Engineer: The target is a CRISPR-associated protein: MERKALLLFSHQLTENQEKELVENFKVKKIISLSSELQKMWSNVSIKENYKENLEKIKKYIEENFNENDVMLVQGNWGYTYNIVKWSIEKKLVPVYSYTERNVEEIKDGENVKKISYFKHVKFIEYE

The starting minibinder is: QSLTEDHAENFFQLLVEALARLSKEGKLTEAAARAAYEEAERRSEKFIRRNYERQGKSEAEVDRLARELMAEPGYRAPADELLREVLELIAQ

Backbone model:
């Protein structure tokens, strides 16, 4: 069974994140939510079918993913906690991106420009 | 929102890393910086297209959507500013 990864994530996957999923987690296929499900994940509101939308996301996962498949889970705190807890019970592998502030220097002789940005370091499994 | 901002950030970071590498290797010239910009853009476009493909878009839709995203001024602006600043640094 080829390992898949589902993106429950409101940002775009970066080159370093893709490389880690493929090389370290041995993921063969990386899958984004449909536009409809992505909207539910990214725009959580207690005024708009909060519990129903969470159950739709779970049903999608049950129908399309198997034990040991990876899930990148970063979003609304309530949805994240619920999905992580539920997915562990289903023997899925929920992870999150650990980032750090990175500083690069660009120098030409004594002229220096320093640039600070947040960089993905690794995926960490939820426990 | 901001699909365009996410991709602009990715393009920017690819460029930062390439320019920093050139600097550390003592190879930072105007020509190398401009080549690094073009390569960072190509890698960024590859990821834009992959992200649409993962959403199930057809090849024709991916082509259209990637082109539209990359035509937005916000996509290039951070990388353009960085290149301009580095070229000024080199010119000193």
């Amino acid at each position: 069974m080829e390992r898949k990864a589902l993106l429950l994530f409101s940002h775009q996957l970066t080159e370093n994140q893709e490389k880690e999923l493929v090389e370290n987690f041995k993921v063969k296929k990386i899958i984004s939510l449909s536009s409809e499900l992505q909207k539910m994940w990214s725009n959580v509101s207690i005024k708009e079918n909060y519990k129903e939308n969470l159950e739709k996301i779970k049903k999608y996962i049950e129908e399309n993913f198997n034990e040991n498949d990876v899930m990148l889970v970063q979003g609304n705190w309530g949805y994240t906690y619920n999905i992580v807890k539920w997915s562990i019970e289903k023997k899925l592998v929920p992870v999150y991106s650990y980032t750090e502030r990175n500083v690069e220097e660009i120098k030409d002789g004594e002229n220096v420009k320093k640039i600070s940005y947040f960089k993905h370091v690794k995926f960490i499994e939820y426990e | 929102q901001s699909l365009t901002e996410d991709h602009a950030e990715n393009f920017f970071q690819l460029l930062v890393e390439a320019l920093a590498r050139l600097s550390k290797e003592g190879k930072l010239t105007e020509a190398a910086a401009r080549a690094a910009y073009e390569e960072a853009e190509r890698r960024s476009e590859k990821f834009i297209r992959r992200n649409y493909e993962r959403q199930g878009k057809s090849e024709a839709e991916v082509d259209r959507l990637a082109r539209e995203l990359m035509a937005e001024p916000g996509y290039r602006a951070p990388a353009d500013e960085l290149l301009r600043e580095v070229l000024e640094l080199i010119a000193q």

Analyst: All structures and outcomes here are a model's predictions, plausible but unverified by experiment.

Engineer: Does the A20T and L89A mutant weaken or strengthen the predicted association with the target?

Analyst: It is predicted to weaken it greatly. Binder Ala20, in helix 1, rests against target Glu104, while binder Leu89, in helix 4, lies across target Asp108, Asn111, Val112 and Lys113. The mutant cannot be placed reliably on the target, so neither substitution can be singled out.

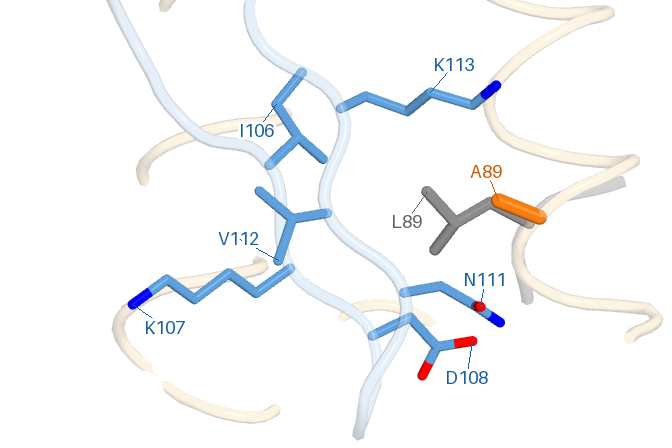
L89A is shown near target Asp108, Asn111 and Lys113, with the old side chain gray, the new one orange and target residues blue. These views use one predicted model apiece and draw its polar contacts as dashes; the text counts only contacts that most of the models share.

Engineer: Relative to the template, meaning the best design so far, would R50K be expected to raise or lower binding?

Analyst: Neither; predicted binding is about unchanged. In helix 2, lysine keeps arginine's packing and salt bridge with target Glu18, as suits another long, positive side chain. The starting design remains the template.

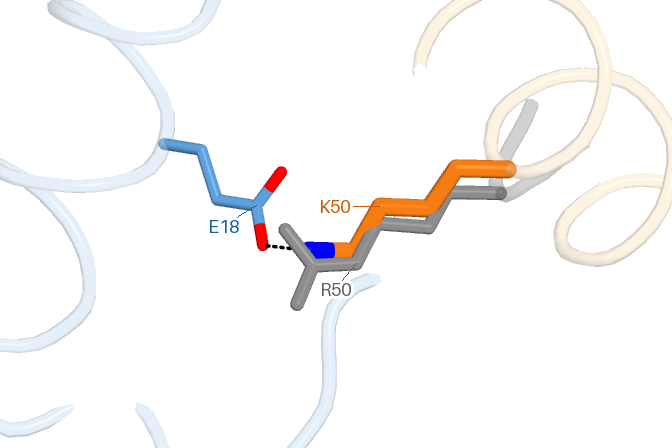
R50K is shown beside target Glu18.

Engineer: Is R50H worth pursuing for binding?

Analyst: Not on this template; predicted binding is about the same. The shorter, mostly neutral histidine trades the salt bridge to target Glu18 for a hydrogen bond, and binder Glu17 loses its hydrogen bond to target Tyr117.

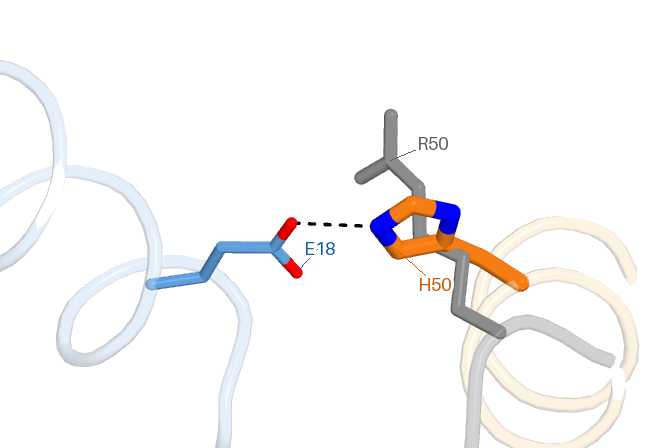
R50H is shown beside target Glu18.

Engineer: Might E85Q with L89Y be expected to bind more poorly?

Analyst: Yes, much poorer binding is expected. In helix 4, glutamine replaces the salt bridge to target Lys113 with a hydrogen bond. The bulky tyrosine touches that lysine but loses target Asp108, Asn111 and Val112. Lost charge, poor fit or both could be responsible.

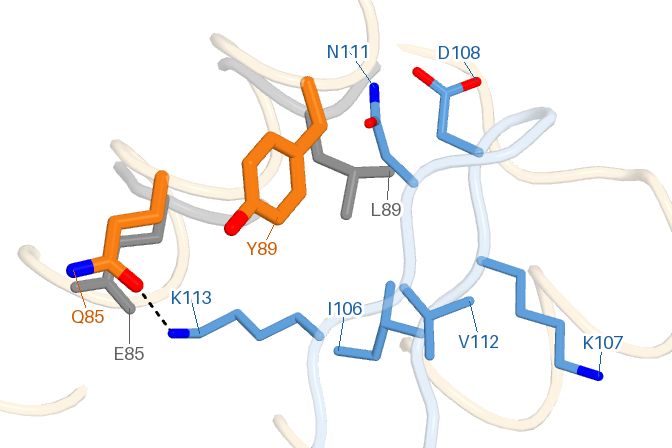
L89Y and E85Q appear with target Asp108, Asn111, Val112 and Lys113.

Engineer: Could D6Y with Q92T weaken the modelled interaction?

Analyst: Unlikely; it is expected to stay similar. In helix 1, tyrosine gives up aspartate's hydrogen bond to target His11 for one to the backbone of target Gln12, and spreads onto target Thr14. At the binder's tail, threonine touches target Asn111 as glutamine does.

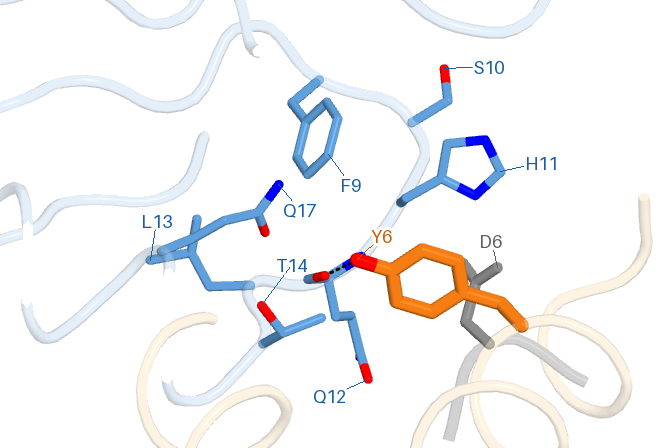
D6Y appears with target His11, Gln12 and Thr14.

Engineer: Does V16I weaken or strengthen the computed association?

Analyst: It does neither in the model. Both branched, hydrophobic side chains reach from helix 1 to target Glu104, Ile115 and Tyr117. The extra carbon seems tolerated, though binder Glu17 loses its hydrogen bond to that tyrosine.

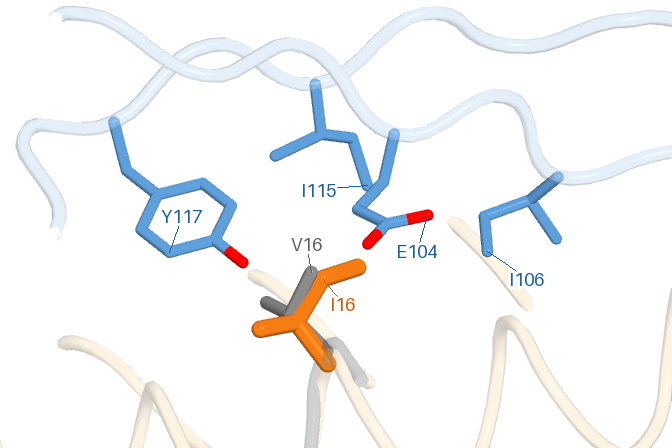
V16I is shown among target Glu104, Ile115 and Tyr117.

Engineer: Would R54S be expected to raise or lower binding relative to the template?

Analyst: Lower it, by prediction. Binder Arg54, in helix 2, lies against target Ile30 and Ser32. Serine hardly reaches either, suggesting that this position needs a large side chain.

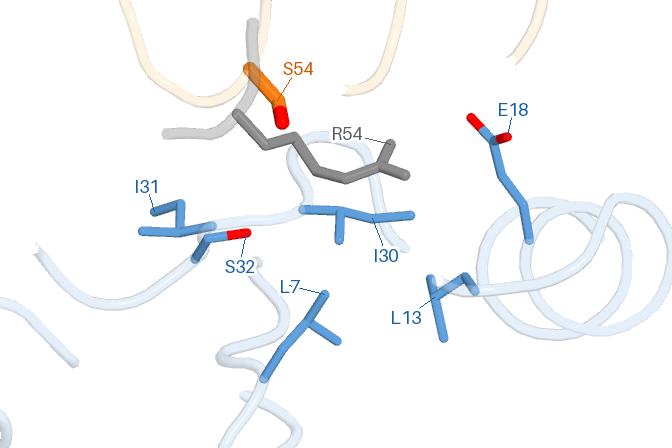
R54S is shown near target Ile30 and Ser32.

Engineer: Is the D6H and A20H mutant worth pursuing?

Analyst: No, it is predicted to bind worse. Binder residue 6 shifts from target His11 to Gln12, and binder His20 adds a hydrogen bond to the backbone of target Glu105. Meanwhile, binder Glu17 loses its hydrogen bond to target Tyr117, and binder Lys24 its salt bridge to target Glu104. Crowding at position 20 is possible, but the substitutions' effects cannot be separated.

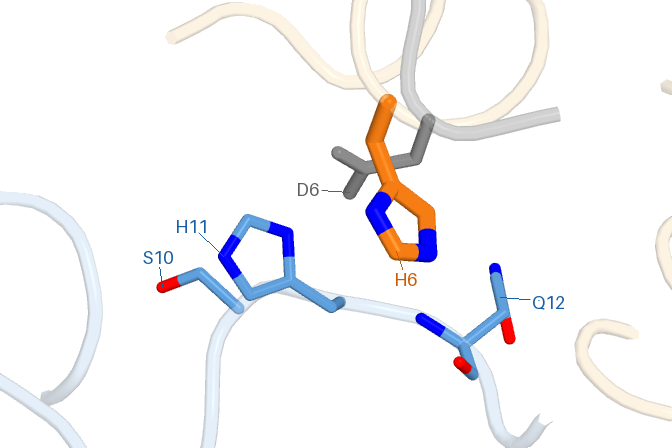
D6H appears with target Ser10, His11 and Gln12.

Engineer: Might F47M with L89M be expected to bind more poorly?

Analyst: No; it is predicted to bind better, and becomes the template. In helix 2, binder Met47 keeps phenylalanine's contacts with target Glu15 and Glu18. Binder Met89 retains target Asp108 and Asn111 while exchanging Val112 and Lys113 for Ile106. Binder Lys24 loses its salt bridge. Flexible methionine may fit more closely, but either substitution could supply the gain.

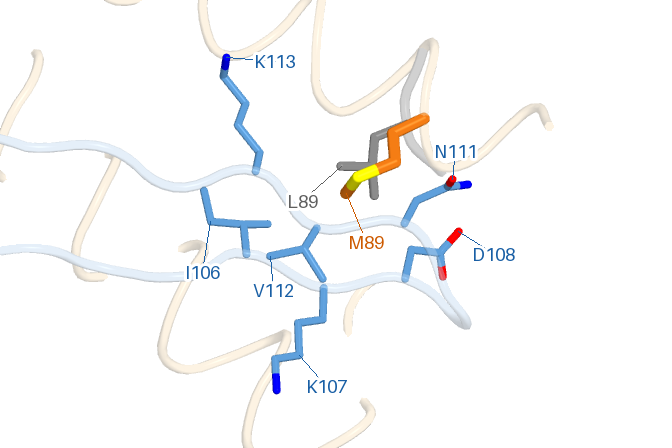
L89M is shown with target Ile106, Asp108 and Asn111.

Engineer: Could I90K weaken the modelled interaction?

Analyst: Unlikely; predicted binding stays similar. The helix 4 isoleucine only grazes target Asp108, whereas lysine forms a salt bridge with it. Competition from water may offset that attraction. The substitution is not kept.

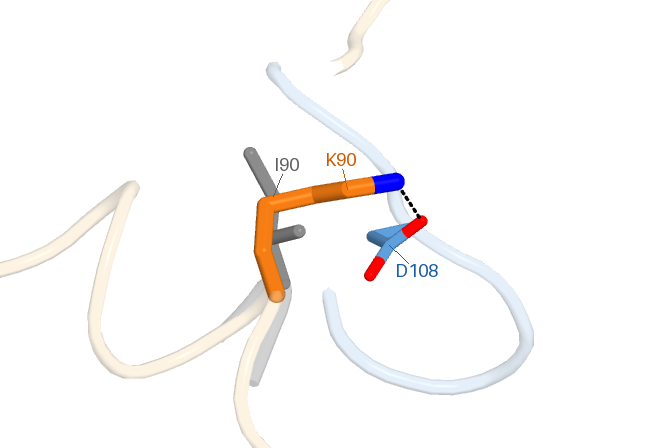
I90K is shown beside target Asp108.

Engineer: Does N10Q weaken or strengthen the predicted association?

Analyst: It strengthens it in the model, so N10Q joins the template. Binder Asn10, in helix 1, scarcely meets target Thr14. Glutamine rests against it and hydrogen-bonds to the backbone of target Gln12, probably because the extra carbon brings its amide within reach.

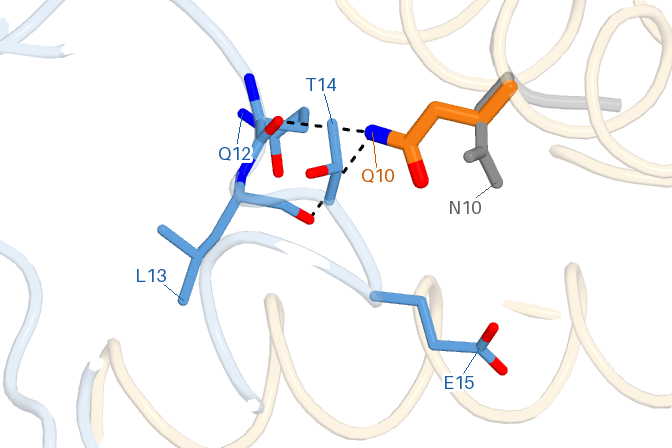
N10Q appears with target Gln12, Leu13 and Thr14.

Engineer: Relative to that template, would R54Y be predicted to raise or lower binding?

Analyst: It is expected to raise it, and is carried forward. Tyrosine keeps the contact with target Ile30 and the backbone hydrogen bond to target Ser32, swaps a salt bridge to target Glu18 for a hydrogen bond, and adds packing against target Leu13. A ring with a polar tip seems to suit this mixed surface. Binder His7 also gains a hydrogen bond to target Gln12.

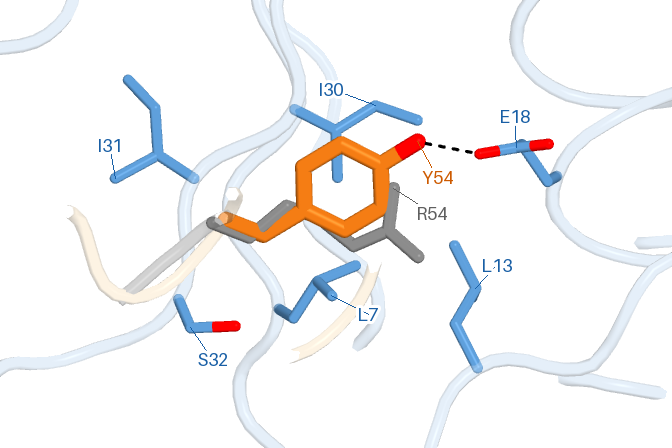
R54Y is shown among target Leu13, Glu18, Ile30 and Ser32.

Engineer: Is L19I with Q92S worth pursuing?

Analyst: Not for binding, which is computed to be about unchanged. In helix 1, isoleucine meets target Ile106 as leucine does. Serine adds a hydrogen bond to target Asn111, while binder Val86 loses touch with target Ile106.

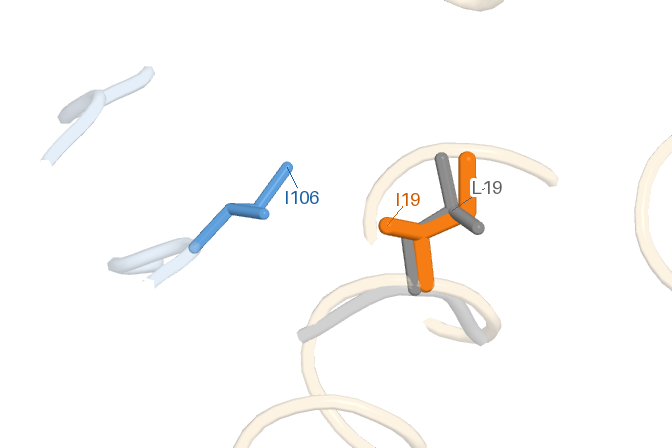
L19I is shown beside target Ile106.

Engineer: Might Y54R with E85S be expected to bind more poorly?

Analyst: Yes, poorer binding is expected. Arginine regains its salt bridge to target Glu18 but gives up target Leu13, and serine reduces the salt bridge with target Lys113 to a hydrogen bond. The R54Y result suggests the reversal contributes; serine's share is unknown.

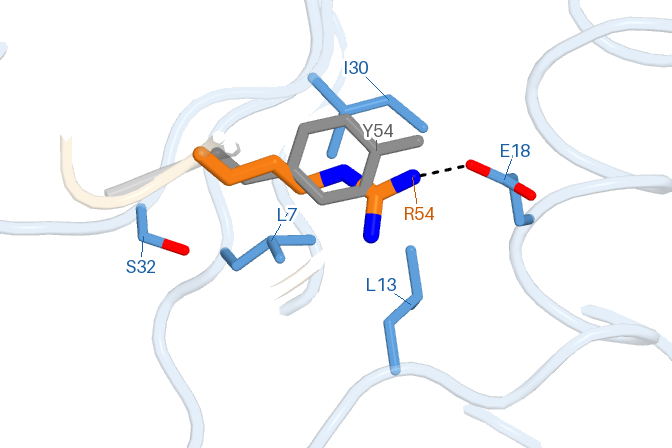
Y54R appears with target Leu13, Glu18 and Ile30.

Engineer: Could R50H weaken the modelled interaction on the current template?

Analyst: Yes, it is predicted to weaken it greatly. Histidine again replaces the salt bridge to target Glu18 with a hydrogen bond, and binder Asp6 and His7 lose hydrogen bonds to target Gln12. The earlier template tolerates this substitution but has arginine at 54. With tyrosine there, the charge at 50 may matter more.

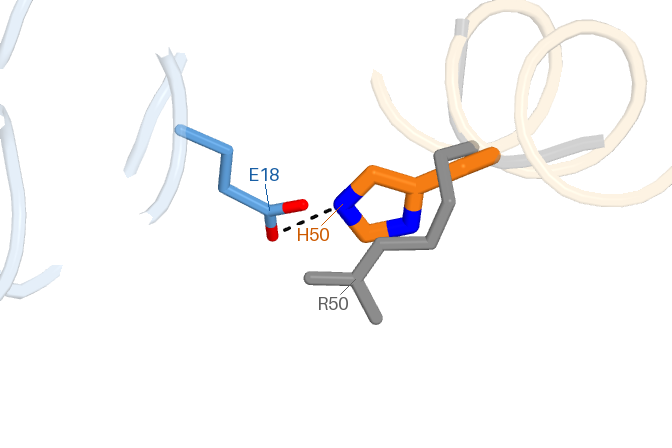
R50H is shown beside target Glu18.

Engineer: Does Q10H with N51M weaken or strengthen the computed association?

Analyst: It weakens it in the model. Histidine still touches the target but loses glutamine's hydrogen bonds to the backbone of target Gln12 and Leu13. In helix 2, methionine loses asparagine's bond to the backbone of target Leu13 and makes little contact. Either missing amide could account for the decline.

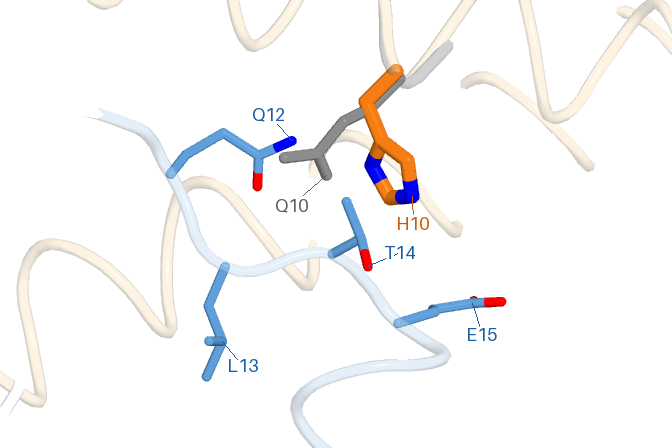
Q10H appears with target Gln12, Leu13, Thr14 and Glu15.

Engineer: Would E17A be expected to raise or lower binding relative to the template?

Analyst: Lower it sharply, by prediction. Binder Glu17, in helix 1, hydrogen-bonds to target Tyr117 and forms a salt bridge with target Lys119, despite lying near the target's negative Glu104. With alanine, the binder docks differently, placing this residue against target Tyr126 and Glu127. The glutamate probably helps fix the orientation.

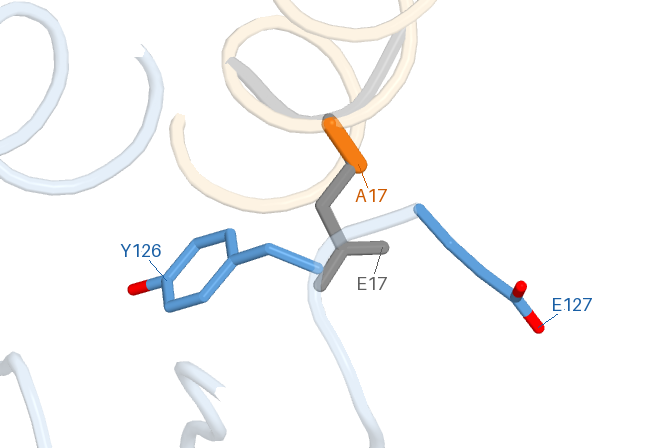
E17A is shown near target Tyr126 and Glu127, with the old binder laid onto the new pose.

Engineer: Is Y54W worth pursuing?

Analyst: Not for binding; little change is predicted, so tyrosine stays. Tryptophan retains target Leu13, Ile30 and Ser32, and leans on target Glu18 without the hydrogen bond. This suggests the aromatic surface matters more than the hydroxyl.

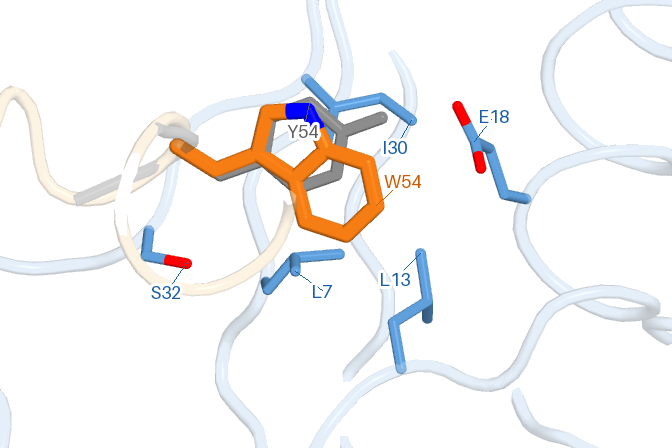
Y54W is shown among target Leu13, Glu18, Ile30 and Ser32.

Engineer: Might T4V be expected to bind more poorly?

Analyst: No; similar binding is predicted. Neither side chain at this helix 1 position makes lasting contact with the target, and the template keeps threonine.

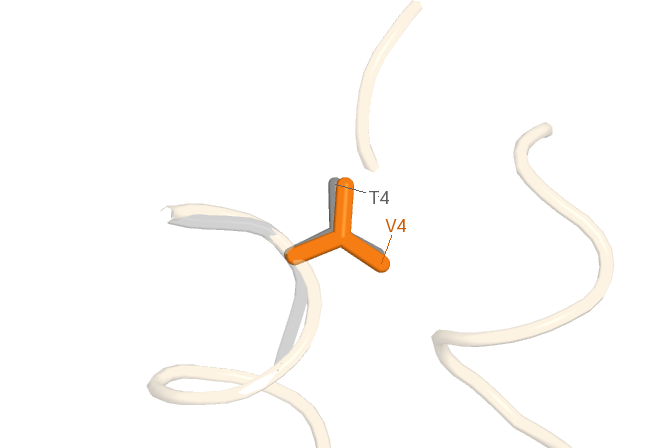
T4V is shown with no target residue close enough to draw.

Engineer: Which design ranks highest overall?

Analyst: The one carrying N10Q, F47M, R54Y and L89M, which has a confidently modelled interface and is predicted to bind far better than the start: QSLTEDHAEQFFQLLVEALARLSKEGKLTEAAARAAYEEAERRSEKMIRRNYEYQGKSEAEVDRLARELMAEPGYRAPADELLREVLEMIAQ

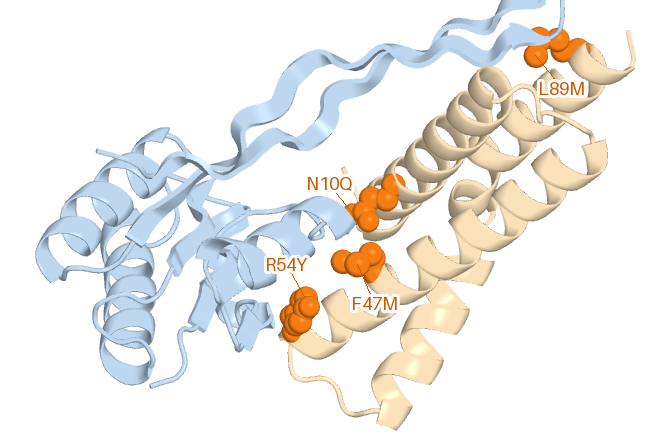
The final complex shows the target in pale blue, the binder in pale orange and side chains that differ from the start as orange spheres.

Engineer: What does this target want from a binder?

Analyst: In helix 1, the predictions favor glutamine at 10 to reach the backbone of target Gln12 and Leu13, and glutamate at 17 for target Tyr117 and Lys119. The binder's hydrophobic Phe12, Val16 and Leu19 cover the strands bearing target Ile106 and Ile115.

In helix 2, they favor an aromatic at 54 against target Leu13 and Ile30, with a positive charge at 50 for target Glu18. Paired substitutions give less certain support to methionine at 47, asparagine at 51 and, in helix 4, methionine at 89 and glutamate at 85 opposite target Lys113.

They argue against shortening binder residues 17 or 54, or placing histidine at 50 alongside Tyr54. Larger residues at 20, and alanine or tyrosine at 89, are suspect but never isolated. Extra polar contacts from positions 90 and 92 bring no evident predicted gain.